# A nanobody against 2-C-methyl-D-erythritol 2,4-cyclodiphosphate synthase

The surface covered by this nanobody was a patch of helices and loops on a bacterial enzyme, 2-C-methyl-D-erythritol 2,4-cyclodiphosphate synthase, where leucines and aromatic rings lay alongside acidic residues and lysines. All structures and effects on binding described here were computed, and none was measured.

Target sequence: MYAGIGYDVHRFVENRKLILGGVCFDHPLGLSGHSDADVILHAVGDAILGAASLGDIGELFPDTDDKWKGISSRILLDKIIELVNEKGLFVNNVDIIYIAQEPKISKKKKEMEQRISEILKVDIERVNVKATTTEGLGSIGRSEGAAAQAIATLTHK

Starting nanobody: QVQLQESGGGLVQAGDSLRLSCTTSGSTVIIITMGWFRQAPGEEREFGASIIVFGSTIYADSVKGRFTISRDNAKNTVYLQMNSLKAEDTAVYYCAAFTKGQSRDIEDYDYWGQGTQVTVSS

Folding the sequences together gives this model.
């Protein structure tokens, strides 16, 4: 069994949809980025790549390549799953922390877990999404951005 | 282990085009980055171009606009399309690869082909 970690952070900006864990939130700000900036899926992707020793999401999908501009992070994660499956590795479980003051995710938590489990091709009980604030401390505490951390484990089939 | 085999080198005239191919074999290791380096007589081996598994590319300034690197993952093959060839492009062209993110640095590349000669006459 292999384990990997992921961390990602994006700035809140006007005039972008907020997509978290593959779910659209009704929120006045979205996250800045070259893709759709789904900070949760990016952290999950990094965790999976780390567990497979394949680098990180920024190396595989560089911001300098316009091919990825505006792309759904679901598609990036699909490509990562195909890549690790080719290596004979499969996702076992994922645990995720969303780190932000806003929005609260509790009402959409189950929907996010369902969406992520479908992408990862695992049973929903293998995906856990939780949230915390930074207690008003630092840039996240001033609502300048949102972050996510993830751990993923991979196993052989 | 991973083996790289170049093909497509040869003798051409200035202004001509040539397409190099490099096929990987003998491995269950996933190759993230493939690239081409070249070494002219009496010179050090220098970076030409690289491409990662999902298609993003980097080029050396000396070849940008004239060379195009591409990749067919189903065939485990990378290509270098060389257009508007010049005498200074004469070199042995080496295919190279490694299992992590993109790099211009020769020391990051773990796997190398034997090289294929490209000679551009005036």
């Amino acid at each position: 069994m292999y384990a990997g970690i992921g961390y990602d952070v994006h700035r809140f900006v006007e005039n972008r949809k907020l997509i978290l864990g593959g779910v659209c939130f009704d929120h006045p700000l979205g996250l800045s980025g070259h893709s759709d900036a789904d900070v949760i899926l990016h952290a999950v992707g990094d965790a999976i790549l780390g567990a497979a020793s394949l680098g990180d999401i920024g190396e595989l999908f560089p911001d300098t390549d316009d091919k990825w501009k505006g792309i759904s992070s679901r598609i990036l994660l699909d490509k990562i799953i195909e890549l690790v499956n080719e290596k004979g590795l499969f996702v076992n479980n994922v645990d995720i922390i969303y780190i932000a003051q806003e929005p609260k995710i509790s009402k959409k938590k189950k929907e996010m877990e369902q969406r992520i489990s479908e992408i990862l091709k695992v049973d929903i009980e293998r995906v856990n999404v939780k949230a915390t604030t930074t207690e008003g401390l630092g840039s996240i505490g001033r609502s300048e951005g949102a972050a996510a951390q993830a751990i993923a484990t991979l196993t052989h089939k | 282990q991973v083996q790289l085999q170049e093909s497509g080198g040869g003798l051409v005239q200035a202004g001509d085009s040539l397409r190099l191919s490099c096929t990987t074999s003998g491995s269950t290791v996933i190759i993230i980055t493939m690239g081409w380096f070249r070494q002219a007589p009496g010179e050090e081996r220098e970076f030409g171009a690289s491409i990662i598994v999902f298609g993003s590319t980097i080029y050396a300034d000396s070849v940008k606009g004239r060379f195009t690197i591409s990749r067919d993952n189903a065939k485990n093959t990378v290509y270098l399309q060389m257009n508007s060839l010049k005498a200074e492009d004469t070199a042995v062209y080496y295919c190279a690869a490694f299992t992590k993110g993109q790099s211009r640095d020769i020391e990051d590349y773990d796997y190398w082909g034997q090289g294929t000669q490209v000679t551009v006459s005036s």

Residues are numbered sequentially along each chain, without an antibody numbering scheme.

All three binding loops initially reached the target. In CDR1, Ile30 lay against target Leu54, Leu83, Glu86 and Lys87, and Ile32 against target Leu54 and Leu60. In CDR2, Ile52, Val53 and Phe54 covered a largely hydrophobic area, with Ser56 making polar contacts nearby. In CDR3, Lys100 formed a hydrogen bond with target Ser53.

## Facing the target's Asp65 and Glu59

The binder was first changed by p.Ser56Glu, in CDR2, and what followed for predicted binding was severe impairment. The serine had rested against target Pro62 and Asp65, hydrogen-bonding to Asp65 and Trp68. With glutamate, the nanobody could not be placed reliably. A longer, negatively charged side chain probably fitted poorly beside an aspartate, and Ser56 stayed.

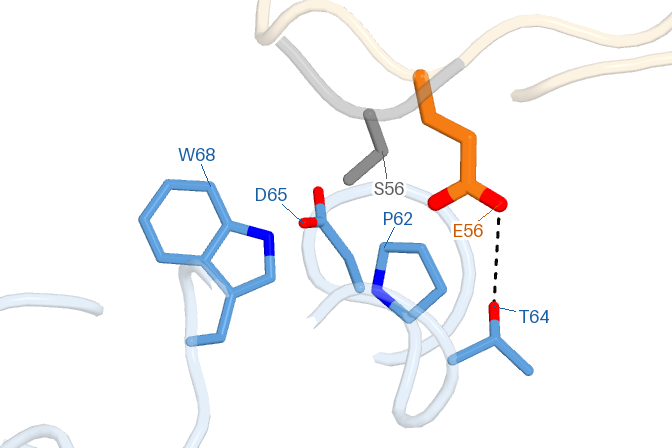
The replacement p.Ser56Glu, with the old side chain in gray, the new one in orange, and target Pro62, Thr64, Asp65 and Trp68 in blue. Here and below, any dashes link polar atoms that lie close in one sampled model; the discussion ignores those that don't recur across predictions.

The prediction for p.Gly101Met, in CDR3, was strongly affinity-reducing. Glycine had only grazed target Glu59, and the methionine design had no dependable binding arrangement. A long hydrophobic side chain may have suited that charged neighbour badly, or the loop may have needed glycine's flexibility. The replacement was dropped.

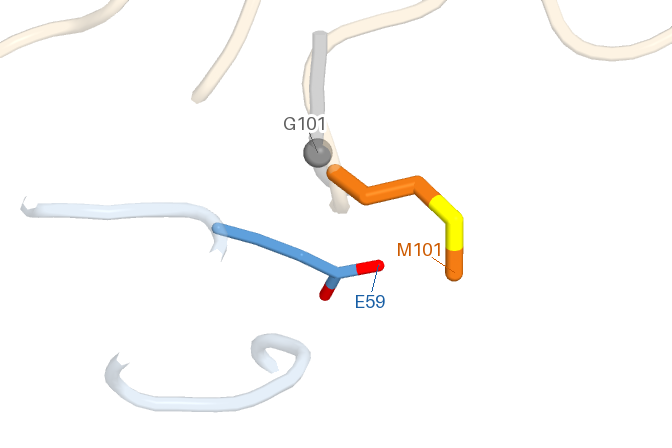
The replacement p.Gly101Met beside target Glu59.

Introduced at the same position, p.Gly101Arg gave a modelled affinity that was roughly conserved. Arginine lay against target Glu59 and formed a salt bridge with it, while binder Lys100 settled against target Ser53. The charge pairing may have just repaid the cost of giving up glycine. The starting nanobody remained the best design so far.

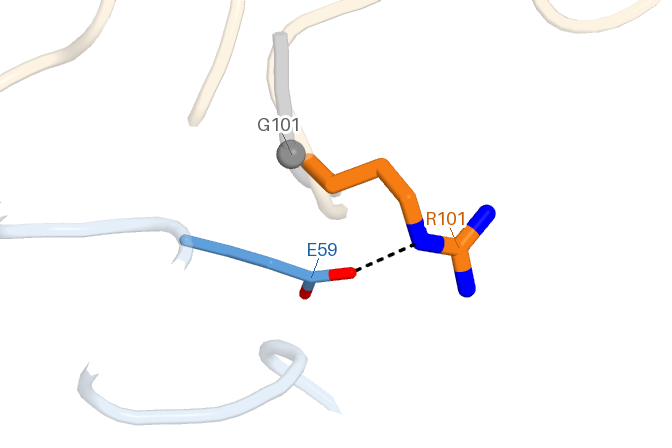
The replacement p.Gly101Arg beside target Glu59.

## From the target's Glu59 and Leu60 to Leu83

The next design carried p.Ile52Thr + p.Phe98Tyr, and the computed result was a large loss of binding. Binder Ile52 had leaned on target Leu60, whereas Phe98, in CDR3, had no consistent target contact. No convincing complex emerged. Less hydrophobic cover for Leu60 was one possible cause, but either replacement could have been responsible, and both were discarded.

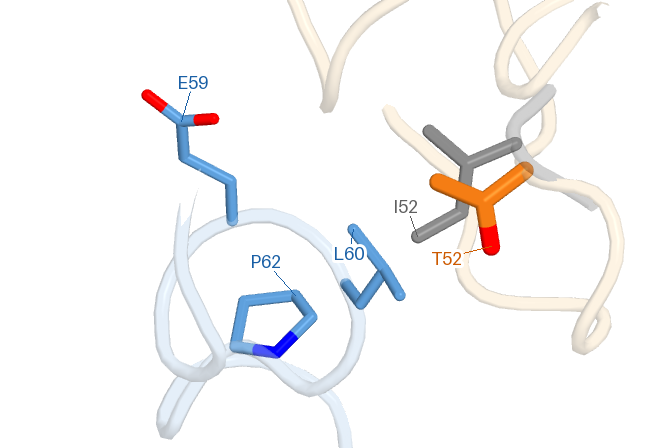
The replacement p.Ile52Thr with target Glu59, Leu60 and Pro62.

The CDR2 replacement p.Val53Tyr was predicted to be affinity-enhancing. Tyrosine kept valine's contact with target Leu83 and added a hydrogen bond to target Glu86, while binder Ile52 gained contact with target Pro62. A ring tipped with a hydroxyl seemed well matched to a leucine with a carboxylate just beyond it. This became the best design so far.

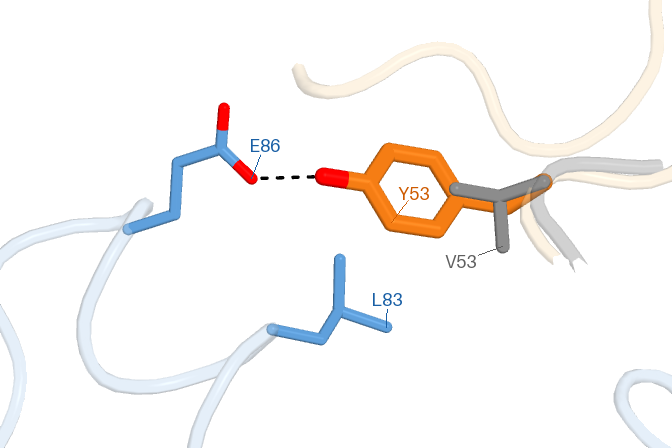
The replacement p.Val53Tyr with target Leu83 and Glu86.

Added to that design, p.Gly101Asn left the expected affinity compromised. Asparagine made fuller contact with target Glu59 than glycine had, but binder Lys100 lost its contact with target Gly55. Taken with methionine and arginine, this suggested that a side chain here carried a cost that only the salt bridge had offset. Gly101 was kept.

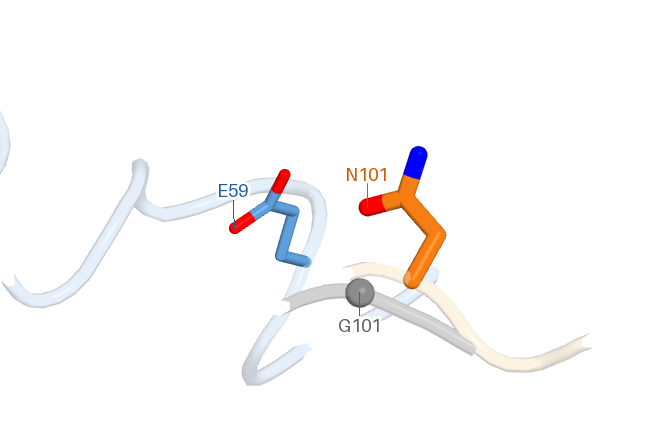
The replacement p.Gly101Asn beside target Glu59.

The binder was then changed by p.Ile32Leu + p.Ile52Asn, and weaker predicted binding followed. In CDR1, Leu32 still met target Leu54 but exchanged Leu60 for Leu83. In CDR2, Asn52 traded isoleucine's nonpolar contacts with target Leu60 and Pro62 for hydrogen bonds to the backbone of Glu59 and Leu60. Binder Ile30 also lost touch with target Lys87. The effects of the replacements could not be separated, and the design was set aside.

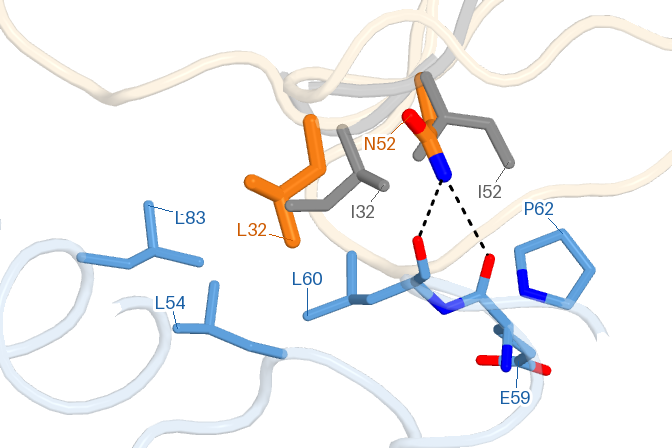
The replacements p.Ile32Leu + p.Ile52Asn with target Leu54, Glu59, Leu60, Pro62 and Leu83.

For p.Ile52Arg + p.Phe54Val, both in CDR2, the computed verdict was sharply affinity-reducing. Binder Phe54 had nestled among target Leu60, Phe61, Trp68, Lys79 and Leu83, its backbone hydrogen-bonded to Lys67, while Ile52 had covered target Leu60 and Pro62. The new design found no trustworthy position on the target. Shrinking the ring, bringing a charge to a hydrophobic area, or both could have done the damage. Neither was retained.

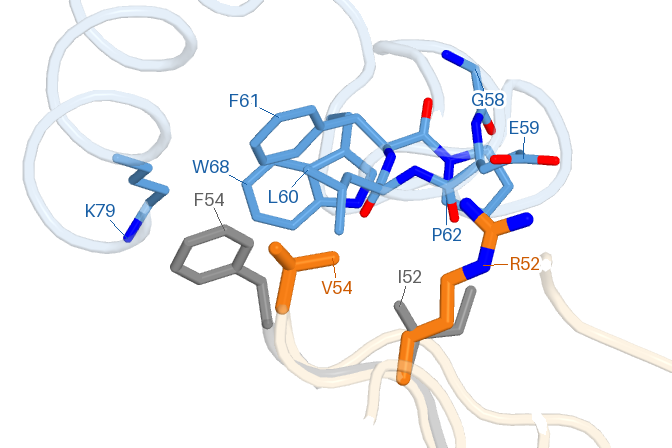
The replacements p.Ile52Arg + p.Phe54Val laid onto the earlier design's pose, with target Gly58, Glu59, Leu60, Phe61, Pro62, Trp68 and Lys79.

Introduced together, p.Ile52Asn + p.Asp110Gln gave an improved predicted affinity. Asn52 again swapped nonpolar contacts for hydrogen bonds to the backbone of target Glu59 and Leu60, a job that suits a short amide. Position 110, in CDR3, had no lasting target contact before or after. Elsewhere, binder Gly101 gained a backbone-to-backbone hydrogen bond with target Leu54, binder Ile32 shifted from target Leu60 to Leu83, and binder Lys100 lost contact with target Gly55.

Removing a negative charge might have helped against a site bearing several acidic residues, but neither replacement was tried alone, so the credit belonged to the pair. Both joined Tyr53 in the best design so far.

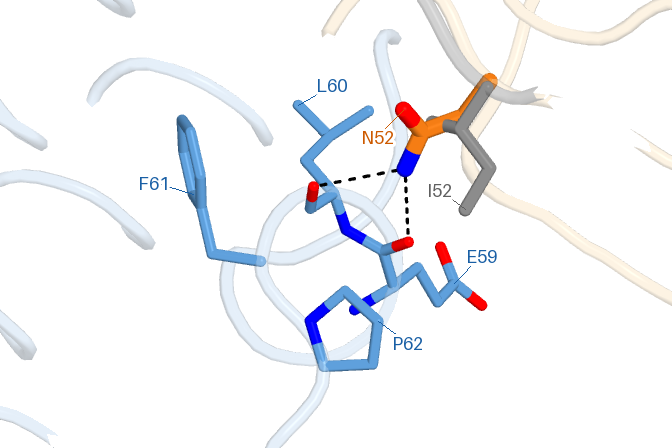
The replacement p.Ile52Asn with target Glu59, Leu60, Phe61 and Pro62.

## Along CDR3 and the aromatic residues of CDR2

Changing the binder by p.Ile106Glu had essentially no net effect on modelled binding. Neither side chain at this CDR3 position engaged the target consistently, which probably explained why so different a residue was tolerated. Ile106 stayed.

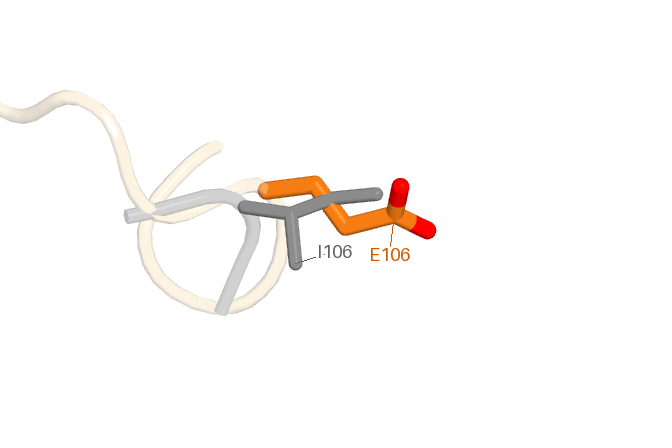
The replacement p.Ile106Glu, with no target residue close enough to draw.

The replacement p.Phe54Ile came out as affinity-reducing in the prediction. Isoleucine still reached target Leu60, Phe61 and Trp68, but lost Lys79, Leu83 and the backbone hydrogen bond to Lys67. Its neighbours rearranged too. Binder Ser56 gave up its hydrogen bond to target Asp65, bonded to the Leu60 backbone and pressed against Trp68. The backbone of binder Thr57 bonded to target Asp65, and binder Asn52 let go of the target's Glu59 backbone. Hydrophobicity without the ring's breadth was apparently insufficient, and Phe54 was kept.

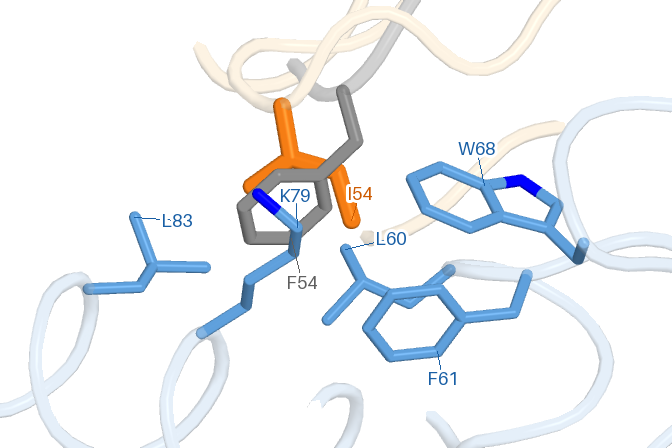
The replacement p.Phe54Ile with target Leu60, Phe61, Trp68, Lys79 and Leu83.

Placed in CDR3, p.Gln102Tyr left the computed affinity about where it was. Glutamine had brushed target Glu59 and Pro62, and tyrosine rested more fully on Pro62. Aromatic rings often pair well with proline, but this contact brought no evident benefit, and the replacement was not carried forward.

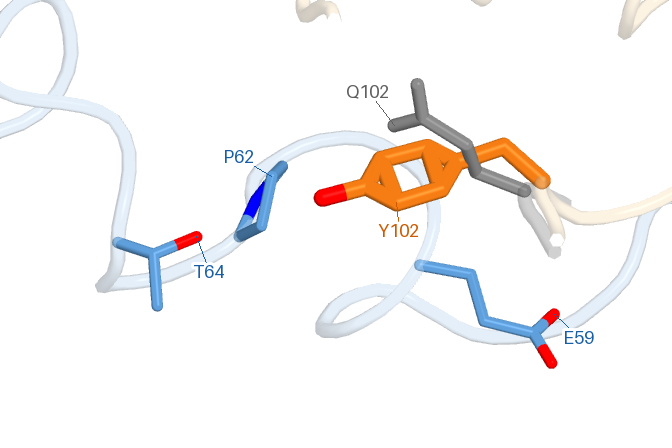
The replacement p.Gln102Tyr with target Glu59, Pro62 and Thr64.

Back in CDR2, the binder was changed by p.Tyr53Arg, and predicted binding fell steeply. Arginine formed a salt bridge with target Glu86 in place of tyrosine's hydrogen bond, but abandoned target Leu83. Binder Asn52 also lost its bond to the backbone of target Glu59. Valine and tyrosine had both covered Leu83, so that contact probably mattered more than pairing charges. Tyr53 remained.

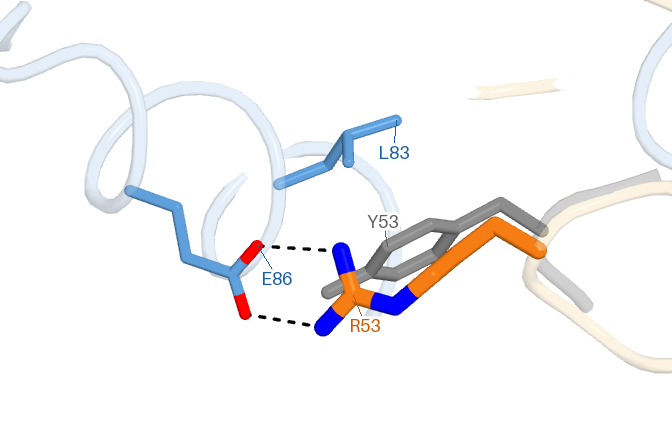
The replacement p.Tyr53Arg with target Leu83 and Glu86.

## The base of CDR3 and the CDR1 loop

The prediction for p.Phe98Leu was affinity-enhancing. Neither phenylalanine nor leucine made persistent contact with the target from this position, so the contacts did not explain the gain. The smaller side chain may have changed how CDR3 sat against the rest of the nanobody. Leu98 became part of the best design so far.

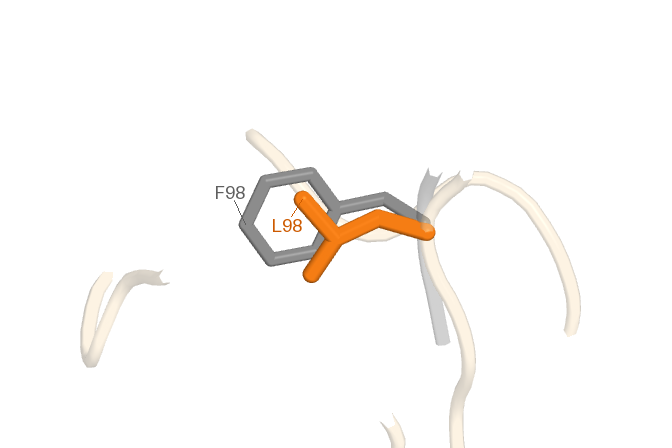
The replacement p.Phe98Leu, with no target residue near enough to show.

Introduced into CDR1, p.Ile30Asn gave a lower expected affinity. By this stage Ile30 lay against target Glu86, whereas asparagine only skimmed Lys87. Binder Asn52 again lost its hydrogen bond to the backbone of target Glu59. Isoleucine's nonpolar bulk may have helped seat the loop against the helix, and it was retained.

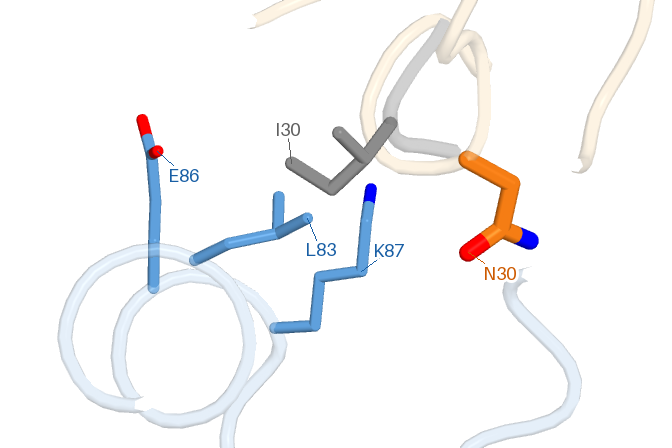
The replacement p.Ile30Asn with target Leu83, Glu86 and Lys87.

## The interface as a whole

The best design overall carried p.Ile52Asn + p.Val53Tyr + p.Phe98Leu + p.Asp110Gln. It was predicted to bind far better than the starting nanobody, with moderate confidence in its modelled interface.

Final nanobody: QVQLQESGGGLVQAGDSLRLSCTTSGSTVIIITMGWFRQAPGEEREFGASINYFGSTIYADSVKGRFTISRDNAKNTVYLQMNSLKAEDTAVYYCAALTKGQSRDIEDYQYWGQGTQVTVSS

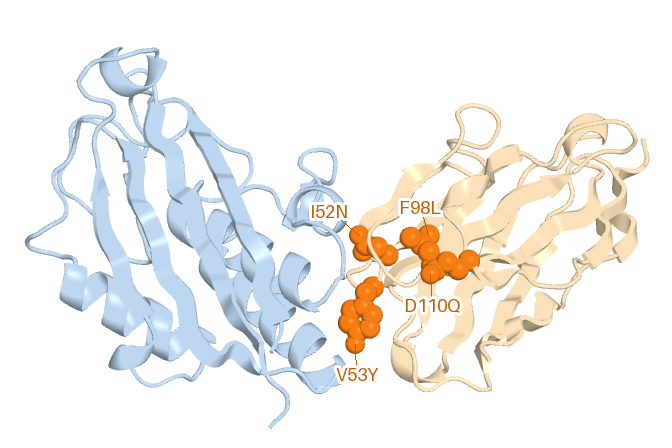
The whole final complex, with the target in pale blue, the binder in pale orange and the side chains that differ from the start as orange spheres.

The predictions favored a binder centred on CDR2. They preferred a broad aromatic ring at position 54, among target Leu60, Phe61 and Trp68, and tyrosine at 53 over target Leu83, although its hydrogen bond to Glu86 was absent from the final model. Small, polar Ser56 suited target Asp65 and Trp68. Asn52 bonded to the target backbone, but was favored only in the pairing with Gln110.

Around that core, the predictions favored hydrophobic residues at binder positions 30 and 32, Lys100 against target Ser53 and Leu54, and glycine at 101, its backbone bonded to target Leu54. Leucine at 98 helped without steady target contact. The binder changes they disfavored were glutamate at 56, a smaller aliphatic residue at 54, asparagine at 30, uncharged side chains at 101, and a salt bridge at 53 gained at the expense of covering target Leu83.